# Editing a helical minibinder against a Blautia transcriptional regulator

The surface covered by the starting binder was a largely hydrophobic patch of leucine, isoleucine and aromatic side chains, with a few polar and acidic residues alongside. It belonged to a predicted transcriptional regulator from Blautia, and the sequence used may represent only one domain of that protein. The binder had 70 residues and met the patch with two helices.

Target sequence: MDYLSKNVVANLKRIRKSKCMSLDQVAEQTGVSKSMLAQIERGTANPSLGVLGKITSGLRIEFQELIQPPREDCRLVMPRTELLHSERTDI

Starting binder sequence: PPNSPAARARRRAGLRLHRPASRIHRRMVRRHRRRAREGGPPDELERTAIFLADFGQMIADHRAEIEAAQ

A model of the two together, with the target as the first chain:
């Protein structure tokens, strides 16, 4: 459905927390309202290209950092190297 | 309204991103096609393909909005 929006949700949360910023601080730096940012992080808004541009510009991050697929599925993906080393004969 | 000053300002901001967004999209598609040929994990490849289609549609929608505002 909206995989791009899901990517933005995960990436925005991660980046904001890594910078130790509140939603208010992000709003101040990006010019995007706190309400809009909260809706984005909750997954209830489909941000436009313009909104994403404001976020990347204000946080001084690359556009790709915000939209690329996150590694949210790391726990769902079995560690292949461990599986291959220990179970190569069993497959 | 499509021609309001606020709508035109949003279109200008979007235009500043269309060129780099298209470039990033093309780069990601090329990387995805290479990974598909190398036989990467099928679930990851499928999610990436859907994401790239959504990304491409967002770029096309924004271009259409800019053209409609003219």
């Amino acid at each position: 459905m909206d995989y791009l929006s899901k990517n933005v949700v995960a990436n925005l949360k991660r980046i904001r927390k890594s910078k130790c910023m509140s939603l208010d601080q992000v709003a101040e730096q990006t010019g995007v309202s706190k309400s809009m940012l909260a809706q984005i992080e909750r997954g209830t808004a489909n941000p436009s290209l313009g909104v994403l541009g404001k976020i990347t510009s204000g946080l001084r991050i690359e556009f790709q950092e915000l939209i690329q697929p996150p590694r949210e599925d790391c726990r769902l993906v079995m560690p292949r190297t461990e599986l291959l080393h220990s179970e190569r004969t069993d497959i | 309204p499509p021609n309001s000053p606020a709508a035109r300002a949003r279109r200008r901001a979007g235009l500043r991103l269309h060129r780099p967004a298209s470039r990033i999209h093309r780069r990601m598609v090329r990387r995805h096609r290479r990974r598909a040929r190398e036989g990467g994990p099928p679930d990851e490849l499928e999610r990436t393909a859907i994401f790239l289609a959504d990304f491409g549609q967002m770029i096309a929608d924004h271009r259409a909005e800019i053209e409609a505002a003219q």

Binder helix 1 laid Leu17, Ala21, Ile24 and Met28 across the target's Leu49, Gly53, Phe63, Gln64 and Gln68. From helix 2, Phe51, Phe55, Met58 and His62 covered a stretch including the target's Leu4, Leu49, Phe63 and Ile67, while Arg47, Ile50 and Asp54 met its N-terminal end around Tyr3.

All structures and binding effects here were computed, not measured, and however plausible, they remain predictions. Each design was made from the running best and compared with it, beginning with the starting binder.

## Design 1: Thr48Arg

In this binder, Thr48Arg reduced predicted binding. Thr48, in helix 2, had made no persistent contact with the target, and the variant could not be placed on the target with confidence. No lost contact explained the result, although a long cation may have been unwelcome in a binder already rich in arginine. The edit was dropped.

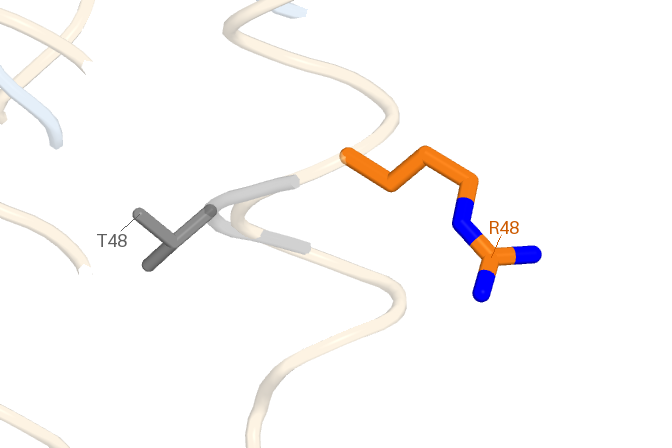
Thr48Arg overlaid on the earlier pose, with the old side chain gray, the new one orange and no target residues (blue in these close-ups) near enough to draw. In every panel, a dashed line is a polar contact in that particular model; some don't hold up in repeat predictions, and the text doesn't count them.

## Design 2: Asp54Glu

In the Asp54Glu variant, predicted recognition of the target was far better. Asp54, in helix 2, had hydrogen-bonded to the backbone of the target's Tyr3. Glu54 bonded to the backbone of both Tyr3 and Leu4 and packed against Asp2, Tyr3 and Leu4. Binder Met28 also gained contact with the target's Ile67.

The extra methylene probably let the carboxylate reach further into the start of the target's first helix, where unpaired backbone NH groups suit an acidic partner. That fit apparently outweighed the like charge of target Asp2, which lay close to both side chains. This design became the running best.

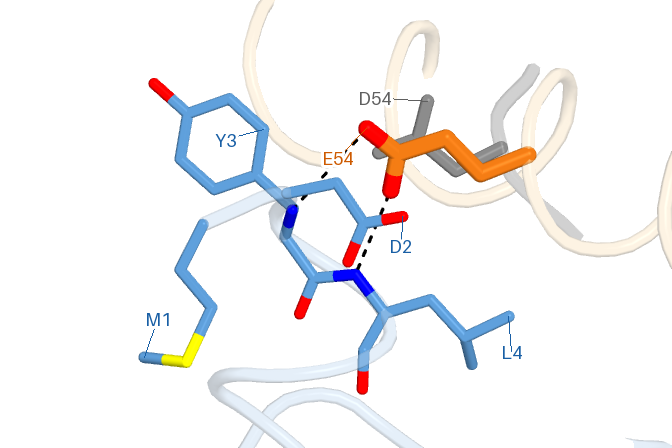
Asp54Glu beside target Met1, Asp2, Tyr3 and Leu4.

## Design 3: Leu17Met, Glu54Arg and Phe55Ala

According to the structural model, Leu17Met, Glu54Arg and Phe55Ala together greatly decreased binding, leaving no reliable pose. Leu17 had rested on the target's Leu49, Gly50 and Gly53, Glu54 had held the backbone of Tyr3 and Leu4, and Phe55 had covered Phe63 and Ile67. Arginine cannot accept hydrogen bonds as a carboxylate does, and alanine lacks the ring, but the loss could not be assigned to any one edit. None was kept.

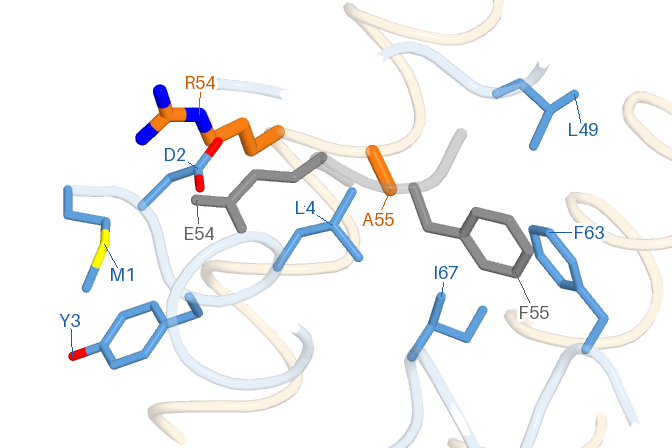
Glu54Arg and Phe55Ala overlaid on the earlier pose, with target residues including Asp2, Tyr3, Leu4, Phe63 and Ile67.

## Design 4: Glu44Arg

In this binder, Glu44Arg sharply reduced predicted binding. Glu44, in helix 2, had no lasting target partner, yet reversing its charge left the binder's placement uncertain. The contacts did not explain this. The acid may have helped balance the binder's many positive charges, and it was retained.

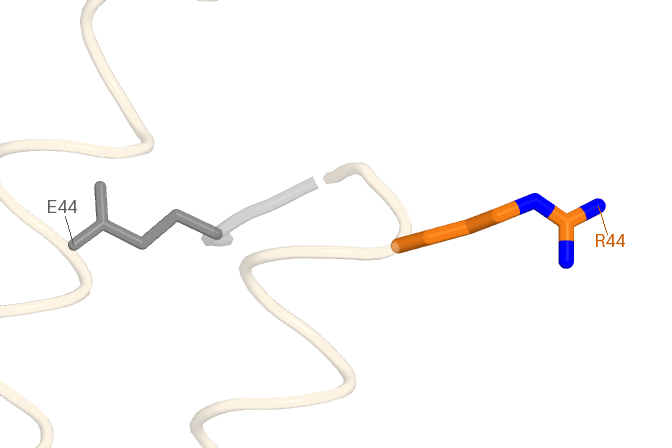
Glu44Arg overlaid on the earlier pose, with no target residue in drawing range.

## Design 5: Phe55Tyr

In the Phe55Tyr variant, predicted recognition was essentially intact. Tyr55 packed on the target's Phe63 and Ile67 just as phenylalanine had. The shared ring presumably did the work, while the hydroxyl found no new target partner. The running best kept Phe55.

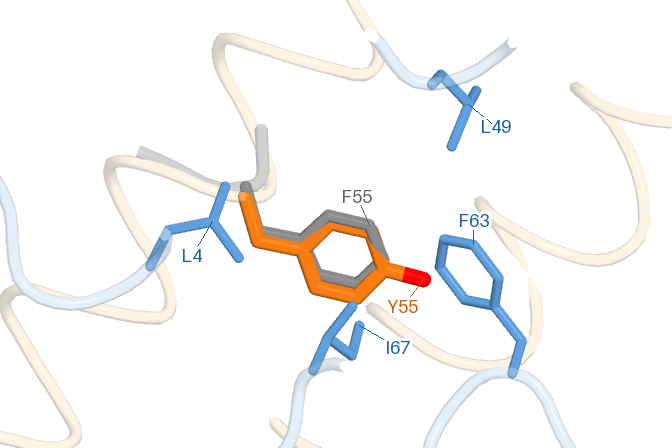
Phe55Tyr among target Leu4, Leu49, Phe63 and Ile67.

## Design 6: Ile24Ala

According to the structural model, Ile24Ala strongly decreased binding to the target. Ile24 had reached from helix 1 to the target's Phe63 and Gln64, and the alanine variant found no dependable binding position. A lone methyl group was probably too small to cover the phenylalanine ring. Ile24 stayed.

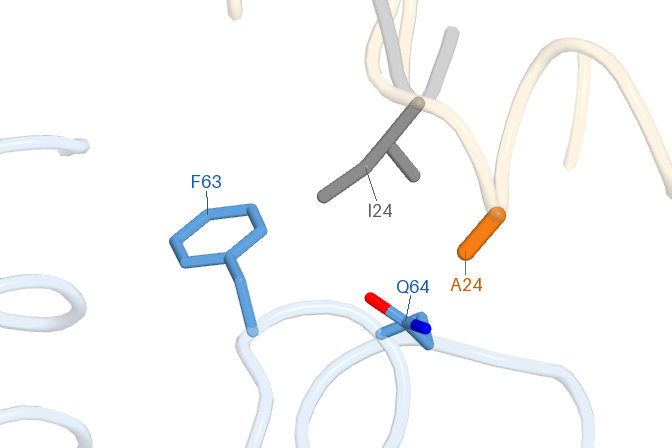
Ile24Ala overlaid on the earlier pose, near target Phe63 and Gln64.

## Design 7: Ala21Val

In this binder, Ala21Val boosted predicted binding. In the running best, Ala21 of helix 1 had touched only the target's Leu49, whereas Val21 reached both Leu49 and Phe63. Its two additional methyl groups likely filled space between these hydrophobic side chains, one helical turn from binder Ile24. The design became the running best, carrying Glu54 and Val21.

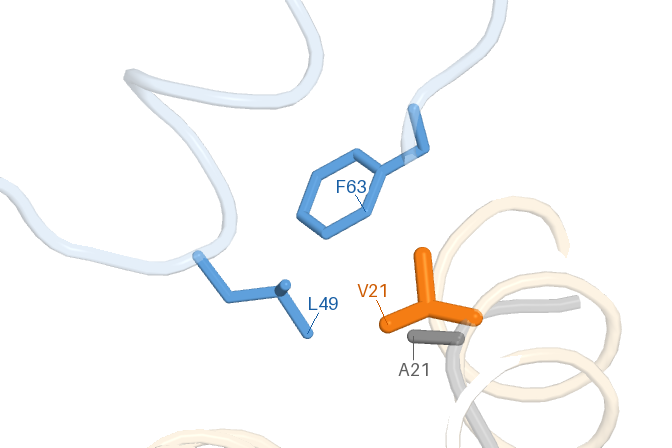
Ala21Val next to target Leu49 and Phe63.

## Design 8: Pro20Arg, Glu44Arg and Ile59Leu

In the variant combining Pro20Arg, Glu44Arg and Ile59Leu, predicted recognition was much poorer, and no trustworthy complex formed. None of the three original residues had held a stable target contact. Glu44Arg had been damaging alone and could have accounted for the result, so little was learned about its companions. The set was discarded.

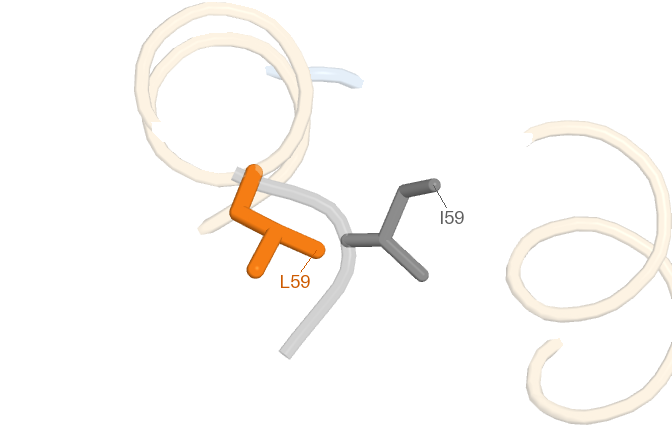
Ile59Leu overlaid on the earlier pose, without any target residue close enough to show.

## Design 9: Glu44Arg, Thr48Arg and Phe55Leu

According to the structural model, Glu44Arg, Thr48Arg and Phe55Leu decreased binding by a wide margin, and the pose became unreliable. Only Phe55 had been in steady contact, with the target's Phe63 and Ile67. Leucine might cover that pair less fully, but both arginines had already been unfavorable singly, so this was no fair test of it. The running best was unchanged.

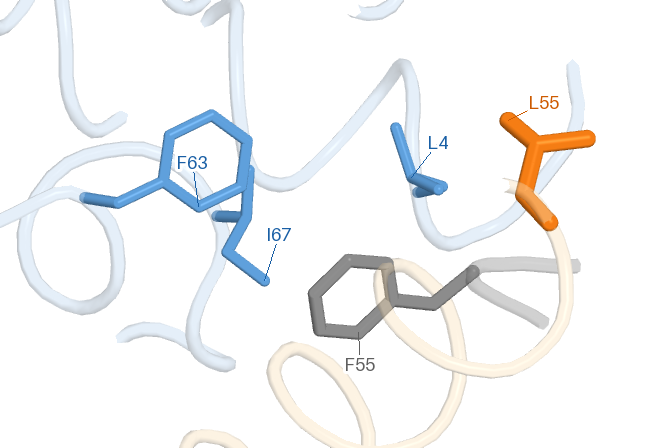
Phe55Leu overlaid on the earlier pose, with target Leu4, Phe63 and Ile67.

## Design 10: Glu44Arg

In this binder, now carrying Val21, Glu44Arg again cut predicted binding severely. Glu44 still had no regular target contact to explain the loss of a clear pose. Fuller packing in helix 1 evidently did not offset the charge reversal, and the edit was dropped.

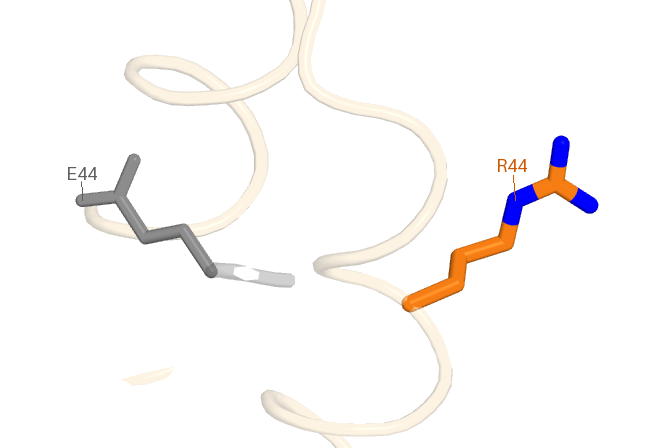
Glu44Arg overlaid on the earlier pose, with no target residue near enough to appear.

## Design 11: Pro20Arg, Glu44Arg and Thr48Arg

In the variant with Pro20Arg, Glu44Arg and Thr48Arg, predicted recognition was far poorer. Three positions without persistent target contacts became cationic, and the binder could no longer be placed reliably. The two helix 2 edits offered a sufficient explanation, leaving the effect of Pro20Arg unresolved. None was carried forward.

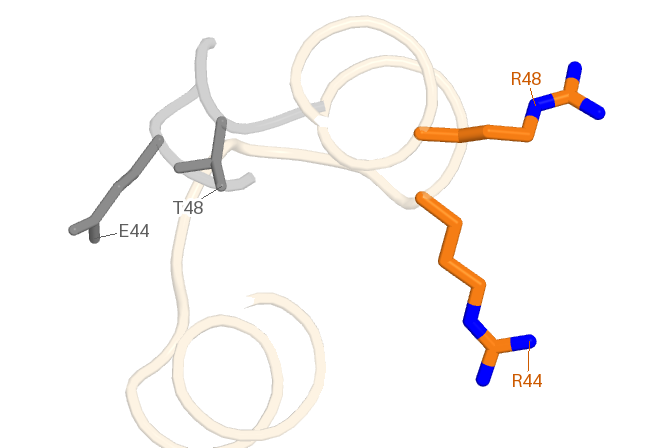
Thr48Arg and Glu44Arg overlaid on the earlier pose, with no target residue close enough to draw.

## Design 12: Thr48Arg

According to the structural model, Thr48Arg alone greatly decreased binding relative to the running best. As in design 1, threonine had no steady target partner and the arginine variant had no convincing pose. The contacts left open whether bulk or charge was responsible. Thr48 stayed.

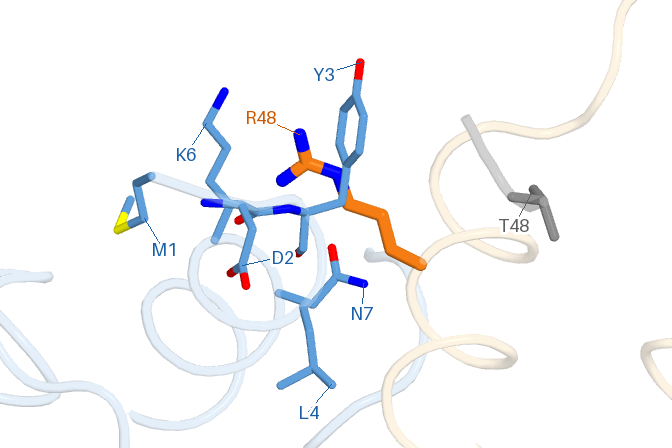
Thr48Arg overlaid on the earlier pose, with target residues including Asp2, Tyr3, Leu4, Lys6 and Asn7.

## Design 13: Arg26Leu

In this binder, Arg26Leu reduced predicted binding drastically. Arg26, in helix 1, had not engaged the target consistently, so the contacts gave no reason for the uncertain pose that followed. Leucine may have put a greasy group on an exposed face. The edit was dropped, and it showed that removing positive charge was not automatically helpful.

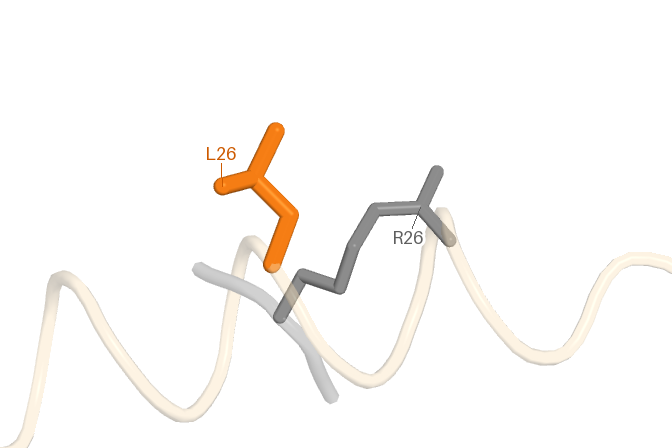
Arg26Leu overlaid on the earlier pose, with no target residue within drawing distance.

## Design 14: Met28Gln

In the Met28Gln variant, predicted recognition was much poorer. Met28, in helix 1, had packed on the target's Gln64 and Gln68, while the variant settled into no credible pose. Glutamine is similar in length but ends in an amide that is costly to bury, suggesting that this position needed nonpolar packing even against polar neighbors. Met28 was retained.

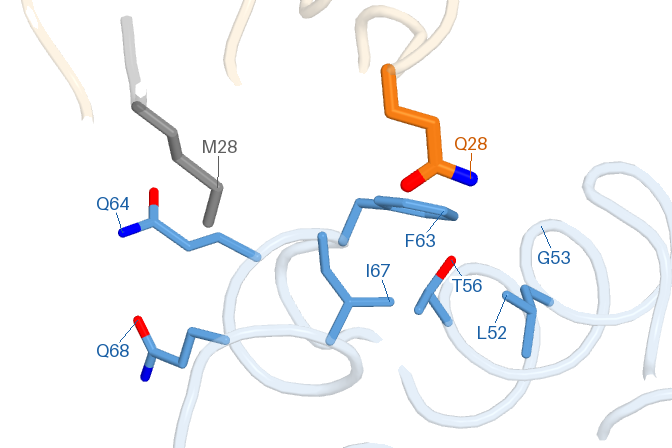
Met28Gln overlaid on the earlier pose, with target residues including Phe63, Gln64, Ile67 and Gln68.

## Design 15: Leu17Ala, Arg27Lys and Phe55Tyr

According to the structural model, Leu17Ala, Arg27Lys and Phe55Tyr together decreased binding steeply, with no well-defined complex. Leu17 had packed on the target's Leu49 and Gly53, Arg27 had hydrogen-bonded to Gln64, and Phe55 had covered Phe63 and Ile67. Tyr55 had been tolerated earlier, so the shortened side chain at 17 and the altered donor at 27 were likelier causes, though neither was isolated. All three edits were discarded.

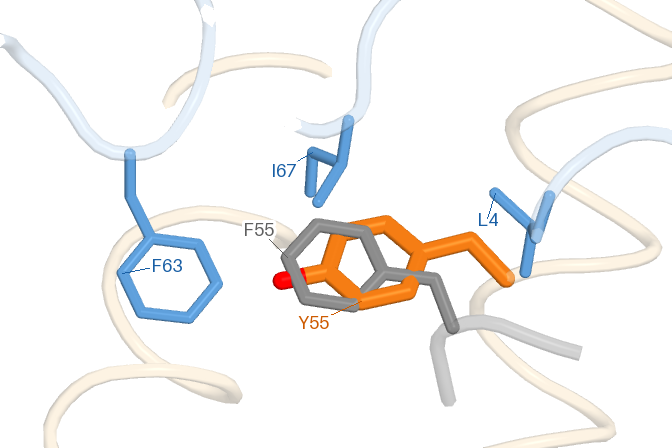
Phe55Tyr overlaid on the earlier pose, beside target Leu4, Phe63 and Ile67.

## Design 16: His18Phe, His32Phe and Ile59Leu

In this binder, His18Phe, His32Phe and Ile59Leu together boosted predicted binding. None of the old residues had made a lasting target contact. Phe18 and Leu59 only grazed the target's Leu49, while Phe32, in helix 1, packed on Leu76 and formed a backbone-to-backbone hydrogen bond with it. Binder Met28 also gained the target's Val77, and Arg31 gained Val77 and Met78.

The interface had thus spread onto a segment nearer the target's C-terminus. A nonpolar ring suits a leucine partner better than histidine does, making Phe32 a plausible contributor, but the edits were not separated. All three entered the running best.

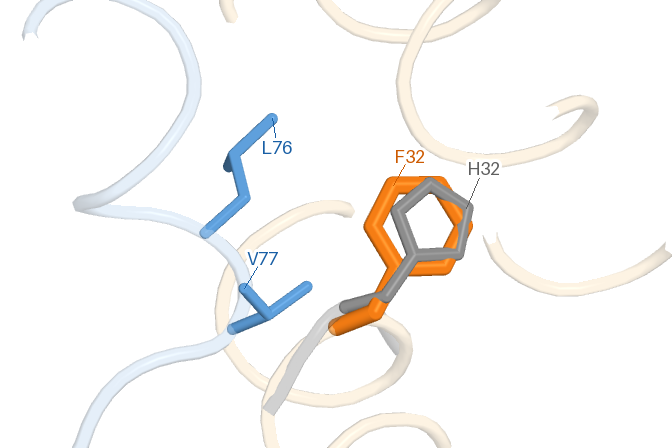
His32Phe with target Leu76 and Val77, the old binder overlaid on the new pose.

## Design 17: Pro20Arg

In the Pro20Arg variant, predicted recognition was better. Pro20 had no steady contact, and Arg20 merely brushed the target's Phe63, which hardly explained the gain. Replacing proline restores a backbone NH and may have steadied helix 1 beside Val21. The result also suggested that the helix 2 arginines had been the problem in designs 8 and 11. This design became the running best.

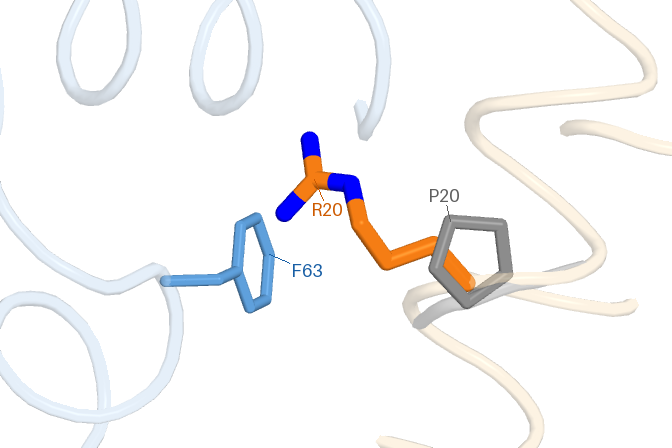
Pro20Arg near target Phe63.

## Design 18: Phe51Asp

According to the structural model, Phe51Asp greatly decreased binding to the target. Phe51, in helix 2, had packed among the target's Leu4, Ile67 and Pro69, whereas Asp51 made only a hydrogen bond to Asn7. Binder Met28 also lost the target's Val77, and Arg31 lost Val77 and Pro79. One polar bond apparently could not repay the emptying of a hydrophobic site, and the disturbance extended to helix 1. Phe51 stayed.

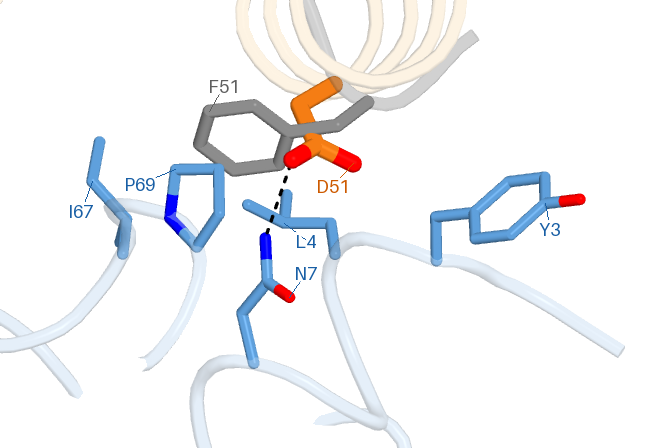
Phe51Asp among target Tyr3, Leu4, Asn7, Ile67 and Pro69.

## Design 19: Glu38Gln, Asp43Glu and His62Tyr

In this binder, Glu38Gln, Asp43Glu and His62Tyr did not appreciably alter predicted binding. Positions 38 and 43 had no persistent target contact before or after. Tyr62 kept histidine's packing on the target's Leu49 and added Gly50. Binder Arg31 gained a hydrogen bond to the backbone of target Val77, but Met58 lost its contact with Phe63. These small changes may have cancelled, and the edits were not kept.

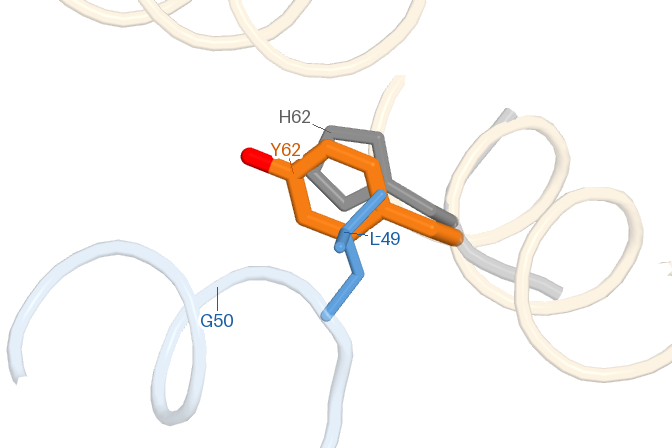
His62Tyr beside target Leu49 and Gly50.

## The resulting binder

The overall best was design 17, carrying His18Phe, Pro20Arg, Ala21Val, His32Phe, Asp54Glu and Ile59Leu. Its predicted binding was far better than that of the starting binder, and its interface was modelled with confidence.

Final binder sequence: PPNSPAARARRRAGLRLFRRVSRIHRRMVRRFRRRAREGGPPDELERTAIFLAEFGQMLADHRAEIEAAQ

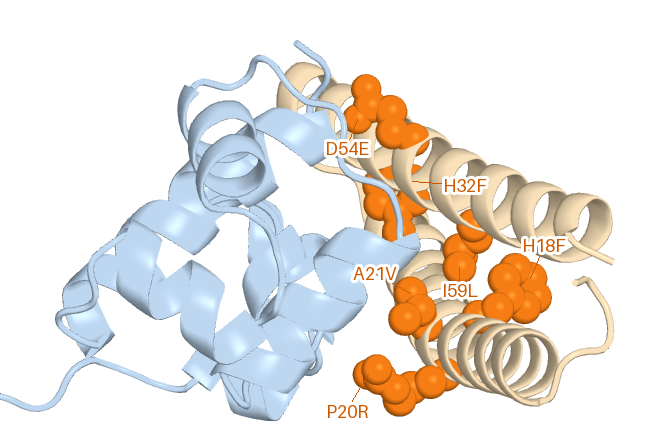
The whole final complex, with the target pale blue, the binder pale orange and side chains that differ from the start as orange spheres.

In this complex, binder Glu44 formed a salt bridge with the target's Arg75, despite nearby Asp73, and both Glu44 and Thr48 packed on Leu76. Arginine at either position might repel Arg75 or crowd Leu76. This was only a possible explanation for the earlier losses, since those contacts had not been established at the time.

## What this target wanted from a binder

The predictions favored hydrophobic coverage of the target's Leu4, Leu49, Phe63 and Ile67. On the binder, this meant branched side chains at Val21 and Ile24, a nonpolar one at Met28, and rings at Phe51 and Phe55, with tyrosine tolerated at 55. Leu17 and Met58 completed the patch, though neither was tested alone.

At the edges, the predictions favored glutamate over aspartate at binder position 54, where it reached the backbone of target Tyr3 and Leu4. They also favored arginine over proline at 20, and a set of edits that brought binder Phe32, Arg31 and Met28 onto the target's Leu76 to Met78 segment.

The predictions argued against shrinking Ile24, putting polar groups at 28 or 51, and placing arginine at 44 or 48. They also disfavored leucine in place of Arg26, so a binder position without target contacts was not necessarily free to change.